Researcher: The target is a PIN domain from Moraxella equi: MMASYLLDTHTLLWWWVCPSSLSANARAQIANKDNQIFISLINLWELGIKYQKGKLPIAQKAVEWFEILAKEDGFVILSTKLIHARTASSYQQAHSDPFDRMLVAQAECERLILSRPYQTLLTKQKTILVQCKL

The starting nanobody, numbered sequentially like the target, is: QVQLQESGGGLVQAGGSLRLSCAASGTIDSSYAVGWYRQAPGKERELVAGIFSNGKIGYADSVKSRFTISRDNAKNTVYLQMNSLKPEDTAVYYCAAGRLFEGGKDYWGQGTQVTVSS

The predicted pose of the binder on its target:
Amino acid sequence: MMASYLLDTHTLLWWWVCPSSLSANARAQIANKDNQIFISLINLWELGIKYQKGKLPIAQKAVEWFEILAKEDGFVILSTKLIHARTASSYQQAHSDPFDRMLVAQAECERLILSRPYQTLLTKQKTILVQCKL
Amino acid sequence: QVQLQESGGGLVQAGGSLRLSCAASGTIDSSYAVGWYRQAPGKERELVAGIFSNGKIGYADSVKSRFTISRDNAKNTVYLQMNSLKPEDTAVYYCAAGRLFEGGKDYWGQGTQVTVSS
């Protein structure tokens, strides 16, 4: 059964830099050729900003090589549309990260499943640093 | 303190092949991403192919299926096999290595000239 996913920024980063740090299910769904995988210019923007602020050094090559990596994986890069921005601005979550708000809006507007393994993300940041140094 | 040295450039006729090598003076282990770039006269430097420590590879559209990047960890060397060369592939080719976890500026080689005659 075909599914259409929009990857959140951390899932995309781990997929390119350290896929062993993703759950087996996440890896299987992203690798499944029957699934359509979308990524966003918002992913690129978030990675770039966090890298420039020194908060995410591991993102450097994901930013620099974004387009060729996406093409090699067969990922579709979503542009930002007016409806995405309008929808994101309408959410009543005052403390929500603006990058997350845009990604949620894009997933909603484009009817995509947003990949967001919340608890795994916290554990993976610590685990990924150890594994990627191997 | 990694130093990179490119070799294998030269003059070749269209349709021919060359193999570029990027040898590192320090160990380039799994914590580095290595890319081949090229710059033709009057043009911006462009990424040609890249390889991550985890084996993930990417190619520019202009070279896809003709060029192959590979890595020999035992020799601490990254290769670019260039087949079916065209005059528009004429450029200085550079390798660059960047750390995955620490960020910062890439280490660059001095470049090797590739000239493809028609």
């Amino acid at each position: 059964m075909m599914a259409s996913y929009l990857l959140d920024t951390h899932t995309l980063l781990w997929w390119w830099v350290c896929p062993s740090s993703l759950s087996a299910n996440a890896r299987a769904q992203i690798a499944n050729k029957d699934n359509q995988i979308f990524i966003s210019l918002i992913n690129l923007w978030e990675l770039g900003i966090k890298y420039q602020k020194g908060k995410l050094p591991i993102a450097q090559k994901a930013v620099e090589w974004f387009e060729i990596l996406a093409k090699e994986d067969g990922f579709v890069i979503l542009s930002t549309k007016l409806i995405h921005a309008r929808t994101a601005s309408s959410y009543q979550q005052a403390h929500s990260d603006p990058f997350d708000r845009m990604l949620v809006a894009q997933a909603e507007c484009e009817r995509l499943i947003l990949s967001r393994p919340y608890q795994t993300l916290l554990t993976k940041q610590k685990t990924i640093l150890v594994q990627c140094k191997l | 303190q990694v130093q990179l040295q490119e070799s294998g450039g030269g003059l070749v006729q269209a349709g021919g092949s060359l193999r570029l090598s990027c040898a590192a003076s320090g160990t380039i282990d799994s914590s580095y991403a290595v890319g081949w770039y090229r710059q033709a006269p009057g043009k911006e430097r462009e990424l040609v192919a890249g390889i991550f420590s985890n084996g993930k590879i990417g190619y520019a559209d202009s070279v896809k299926s003709r060029f192959t990047i590979s890595r020999d960890n035992a020799k601490n060397t990254v290769y670019l096999q260039m087949n079916s060369l065209k005059p528009e592939d004429t450029a200085v080719y550079y390798c660059a290595a960047g750390r995955l976890f620490e960020g910062g500026k890439d280490y660059w080689g001095q470049g090797t000239q590739v000239t493809v005659s028609s």

All structures and binding outcomes here are computed, not measured.

In the first trial, does G104S disrupt the binder's association with the target?

Modeller: Yes, predicted association is severely disrupted. The backbone of G104, in the binder's CDR3 loop, hydrogen-bonds to target Y51 and Q60, whereas the serine variant has no reliable placement. Glycine permits backbone angles that other residues resist, which this loop may need. The starting sequence remains the working design.

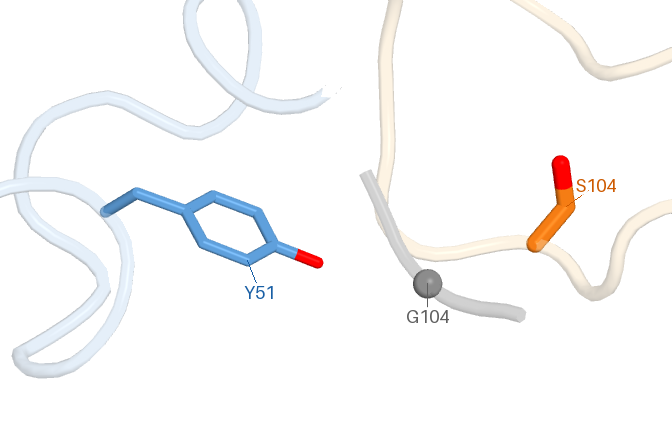
G104S near target Y51, with the old side chain in gray, the new one in orange and target residues in blue. These views use one predicted model apiece and draw its polar contacts as dashes; the text counts only contacts that most of the models share.

Researcher: Characterise the effect of V34G+F52S on binding.

Modeller: Unfavourable: predicted binding suffers greatly, and no dependable complex emerges. V34 in CDR1 only grazes target W65, but F52 in CDR2 lies against target W16, V17, K61, W65 and L69. Small, polar serine probably cannot cover that largely hydrophobic patch, though V34G may also contribute.

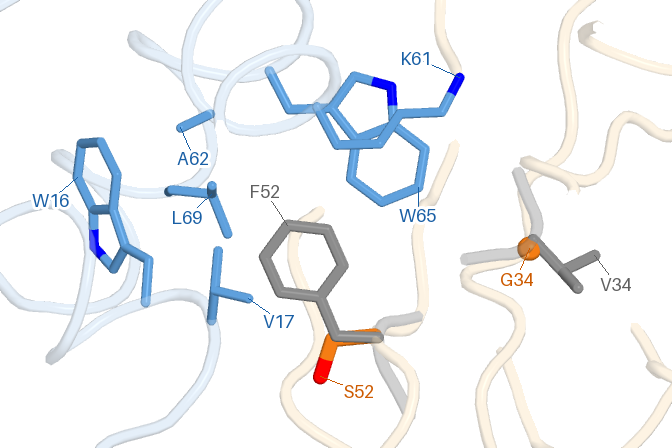
V34G+F52S overlaid on the earlier pose, with target W16, W65 and L69.

Researcher: Does the V34T+G50W variant hold on more tightly?

Modeller: Seemingly not; its predicted grip loosens drastically, leaving its position uncertain. G50 in CDR2 sits just against target W65 and I68, where tryptophan may find no room. The effect of the more polar threonine at 34 cannot be separated out.

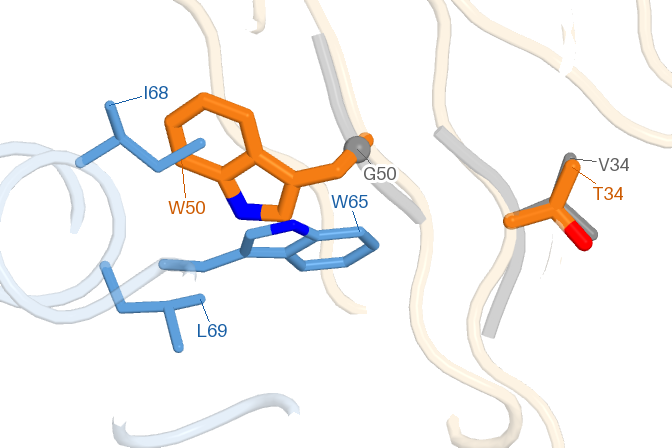
V34T+G50W overlaid on the earlier pose, with target W65, I68 and L69.

Researcher: Does F52L+G98D disrupt association?

Modeller: Yes, predicted association weakens. Leucine keeps most of the phenylalanine's partners but loses target V17. In CDR3, D98 rests against target K61, which glycine only brushed, without forming a salt bridge. Despite gains elsewhere, including a hydrogen bond from binder D106 to target Q60, the pair falls short, perhaps because leucine covers less surface.

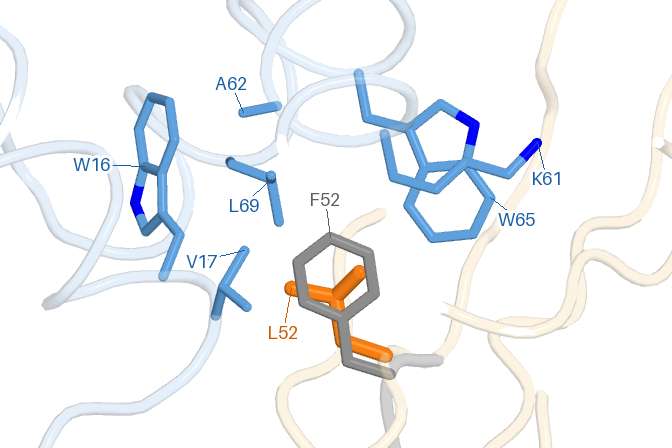
The F52L change, with target W16, V17, K61, W65 and L69.

Researcher: What is the effect of S30D+G55D?

Modeller: Neutral: predicted binding is essentially unaltered. S30 in CDR1 gives up its hydrogen bond to the backbone of target L134, and neither aspartate makes a lasting contact. Binder N54 loses its bond to target W16, while binder F101 picks up target V17 and L129. These shifts may cancel. The working design is unchanged.

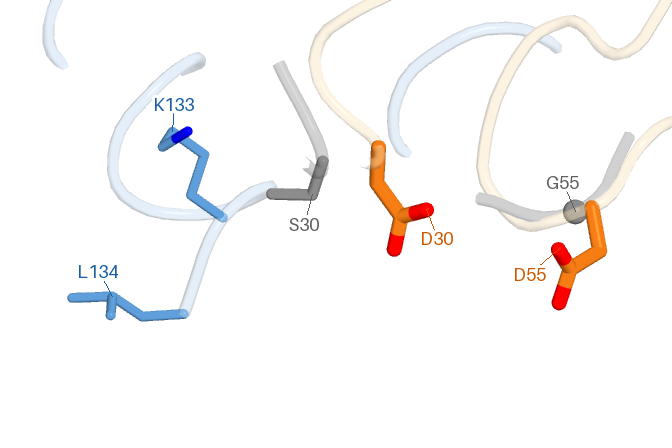
S30D+G55D, with target K133 and L134.

Researcher: Does the V34W variant hold on more tightly?

Modeller: Seemingly not; its modelled grip is far looser, with no convincing fit. Valine's faint contact with target W65 hardly explains that. This position usually faces a nanobody's core, so tryptophan may distort the fold beneath the binding loops.

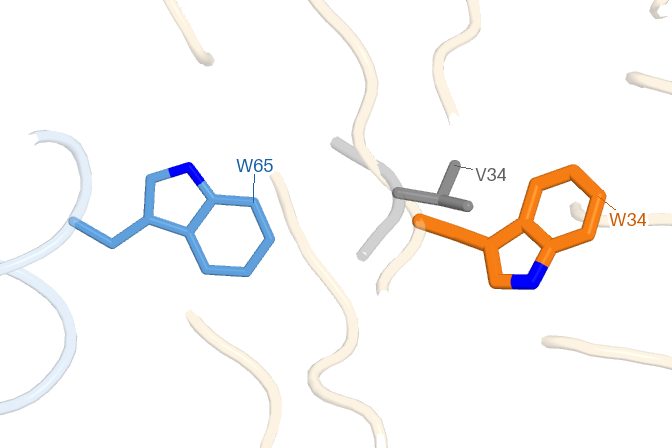
V34W, with target W65.

Researcher: Does F52V+F101I+E102S disrupt association?

Modeller: Yes, severely, according to the prediction, which finds no settled arrangement. Two aromatic rings go at once: F52 from the patch around target W65, and F101 in CDR3 from target I58, C132 and K133. E102 only skims target P57. Reduced hydrophobic coverage is a plausible cause.

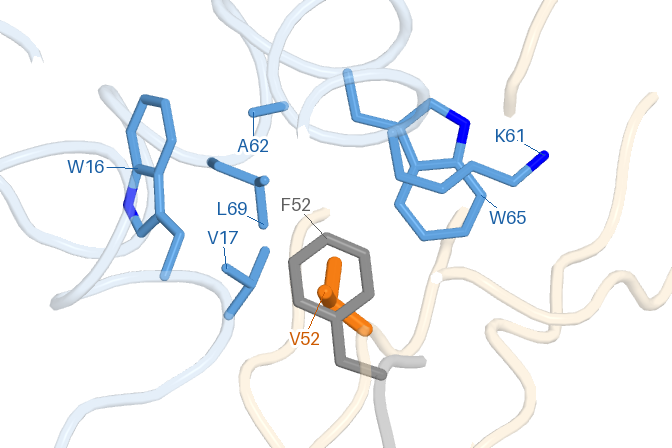
The F52V change, with target W16, V17, W65 and L69.

Researcher: Characterise the effect of A33K+G35D.

Modeller: Unfavourable: predicted binding suffers heavily, and the binder cannot be placed reliably. In CDR1, A33 nestles against target K61 and W65, and G35 lightly touches W65. Both replacements bring bulk and charge beside that ring, and the lysine might also repel K61.

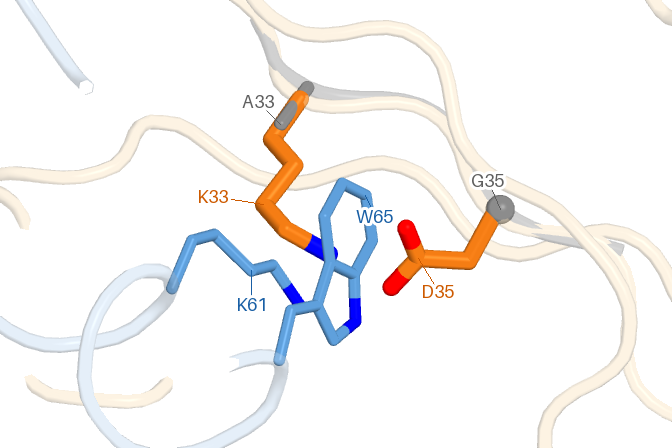
A33K+G35D overlaid on the earlier pose, with target K61 and W65.

Researcher: Does F52V alone hold on more tightly?

Modeller: Seemingly not; its predicted grip loosens. Valine still meets target W65 and L69 but no longer reaches W16, V17 or K61. Hydrogen bonds from binder N54 to target V17 and binder G104 to target Q60 also disappear. The ring's reach therefore appears to matter. The earlier triple change fares worse still, suggesting that F101I or E102S adds a cost.

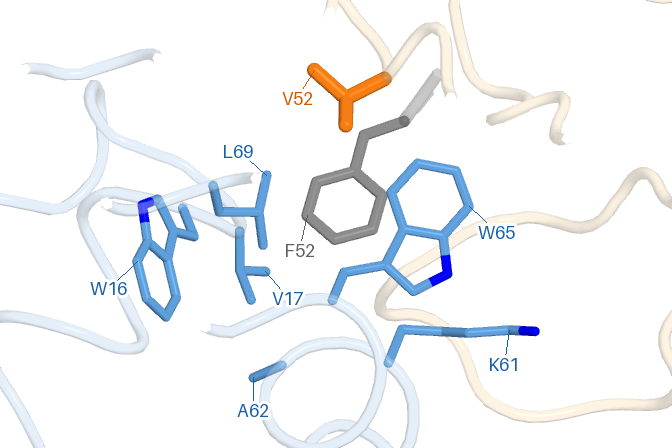
F52V, with target W16, V17, K61, W65 and L69.

Researcher: Does G58L disrupt association?

Modeller: Yes, predicted association is greatly disrupted, with no trustworthy pose. G58 in CDR2 just touches target I68 and E72. Leucine suits I68 chemically, but its branched side chain is probably too large for the gap.

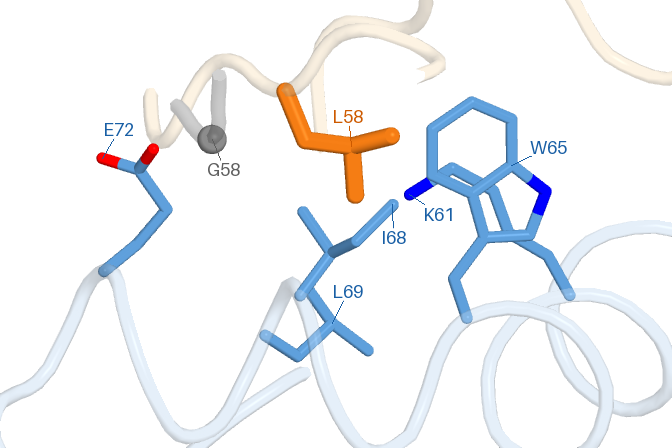
G58L, with target W65, I68, L69 and E72.

Researcher: How does V34T+F52I+D106N affect binding?

Modeller: Unfavourably: predicted binding suffers badly, and no clear complex forms. Isoleucine removes the ring at 52, and threonine adds polarity at 34. D106 in CDR3 forms a salt bridge with target K61 while sitting near the like-charged E64, so neutral asparagine would remove both an attraction and a repulsion. No single change can be blamed.

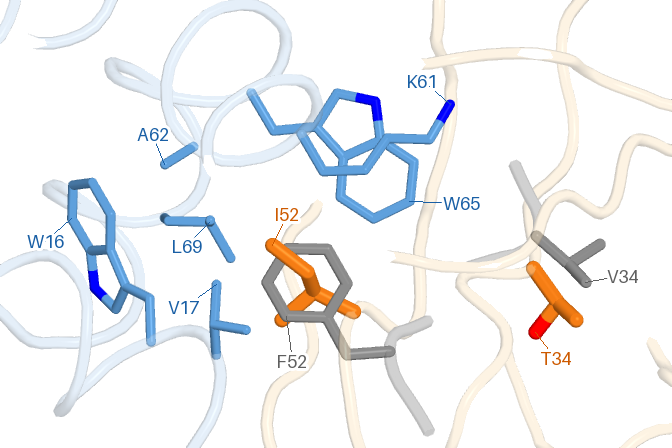
The V34T and F52I changes, with target W16, K61, W65 and L69.

Researcher: Does the G98K+R99H+E102L variant hold on more tightly?

Modeller: Seemingly not; its expected grip is much weaker and its placement unresolved. The original CDR3 residues only graze the target, at K61, Q60 and P57 respectively, so lost contacts explain little. Lysine at 98 might repel target K61, or the loop might change shape.

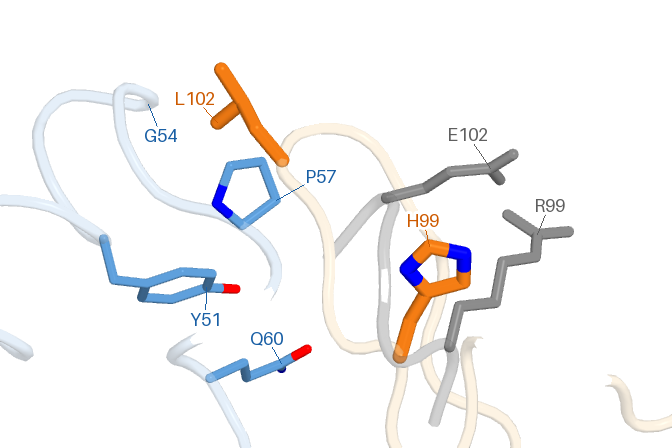
The R99H and E102L changes overlaid on the earlier pose, with target P57 and Q60.

Researcher: Does G98W disrupt association?

Modeller: Yes, predicted association is severely disrupted. Glycine's slight contact with target K61 gives way to a variant with no credible pose. Tryptophan's double ring may be too big for this spot. The starting sequence is still the working design.

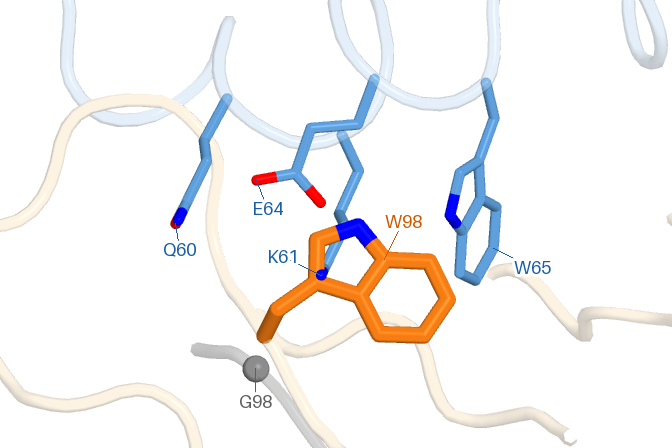
G98W overlaid on the earlier pose, with target Q60, K61, E64 and W65.

Researcher: Characterise the effect of N54S+G58A.

Modeller: Favourable: predicted binding improves. In CDR2, N54's hydrogen bonds to the backbone of target W16 and V17 give way to light serine contacts with those residues and P19. A58 now sits snugly against target I68 and L69. A methyl group plausibly fills a gap too small for leucine, although neither change is isolated. Both enter the working design.

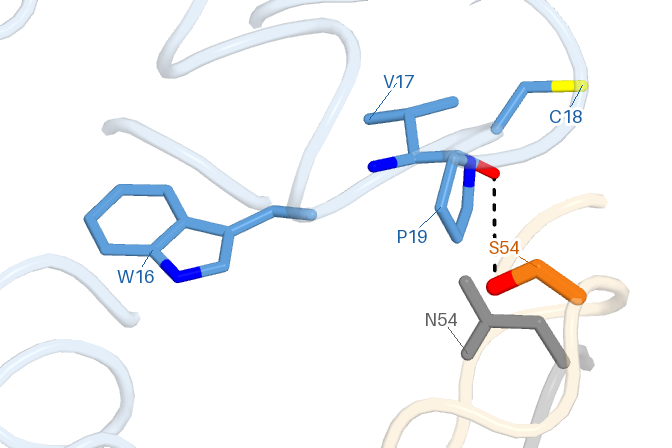
The N54S change, with target W16, V17 and P19.

Researcher: Does adding G55V make it hold on more tightly?

Modeller: Seemingly yes, the predicted grip tightens. Glycine at this CDR2 position has no persistent partner, whereas valine leans on target P19. Its nonpolar surface probably suits the proline ring, which the earlier aspartate does not engage. Binder S53 also gains a hydrogen bond to the backbone of target W16, although the salt bridge from binder D61 to target K71 is lost. G55V joins the working design.

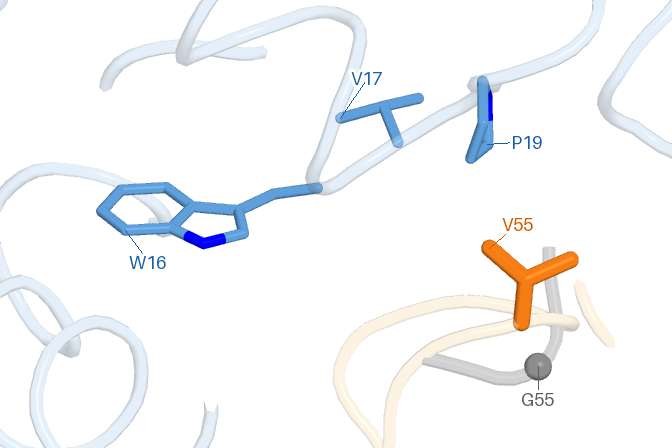
G55V, with target W16, V17 and P19.

Researcher: Does G35T+I51V disrupt association?

Modeller: Yes, predicted association is far weaker. T35 presses on target W65, which glycine only brushed, while V51 in CDR2 loses isoleucine's faint touch on it. Binder Y37 switches its hydrogen bond from target W65 to E64, and binder F52 loses target W16 and V17. Added bulk at 35 may push the interface out of register, though I51V could contribute. Neither change is kept.

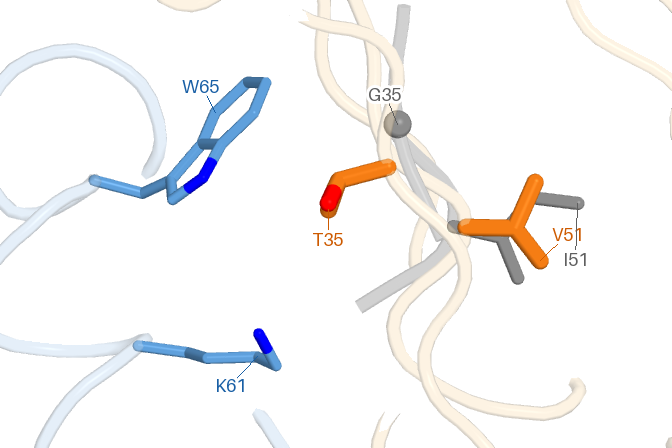
G35T+I51V, with target K61 and W65.

Researcher: What is the effect of G98F+R99N+L100I?

Modeller: Favourable: predicted binding improves. Where glycine only grazed target K61, F98 lies across P57, Q60 and K61. N99 lightly touches target P57, where arginine had no steady partner, and I100 keeps leucine's contact with target I58 while trading K61 for L134. Binder F52 gains target I58 but loses V17. Phenylalanine may fit where the larger tryptophan does not, or its altered neighbours may make room, so the credit is shared. All three changes are kept.

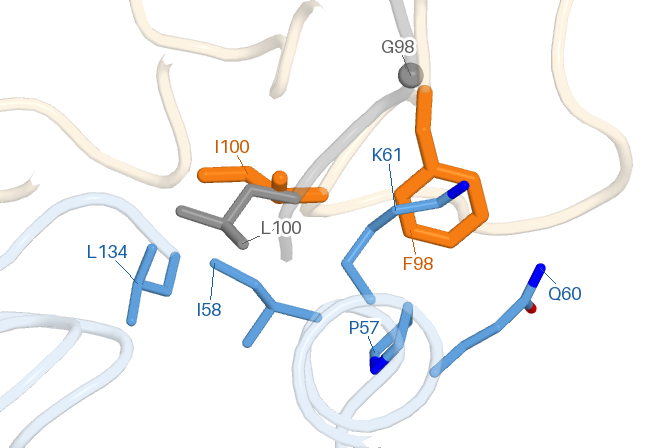
The G98F and L100I changes, with target P57, I58, Q60, K61 and L134.

Researcher: Which design is best overall?

Modeller: The one carrying N54S+G55V+G58A+G98F+R99N+L100I. Its modelled interface is confident, and it is predicted to bind far better than the start: QVQLQESGGGLVQAGGSLRLSCAASGTIDSSYAVGWYRQAPGKERELVAGIFSSVKIAYADSVKSRFTISRDNAKNTVYLQMNSLKPEDTAVYYCAAFNIFEGGKDYWGQGTQVTVSS

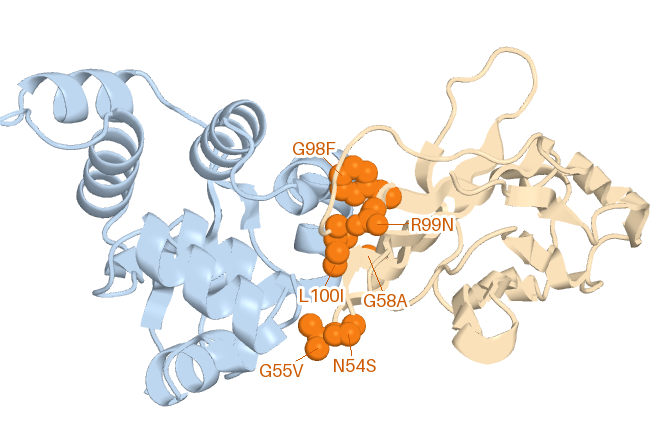
The whole final complex, with the target pale blue, the binder pale orange and side chains that differ from the start as orange spheres.

Researcher: What does this target want from a binder?

Modeller: The predictions favour close hydrophobic coverage of the helical surface around target W65, I68 and L69. Binder F52 is central, its ring reaching further than leucine or valine, with framework L47 packing alongside. Nonpolar side chains sized to their sites extend the coverage: A58 against target I68 and L69, V55 against P19, F98 across P57 to K61, and I100 and F101 by L134.

Polar contacts surround this centre. Binder Y37 hydrogen-bonds to target E64 and W65, and binder S53 to the backbone of W16. Binder K56, K64 and D106 form salt bridges with target D73, E72 and K61, respectively.

The predictions argue against shrinking F52, replacing G104 with serine, or placing tryptophan at 34 or 98 or leucine at 58. They also favour keeping binder positions 33, 35 and 50 small beside target W65, though that evidence comes only from combined changes.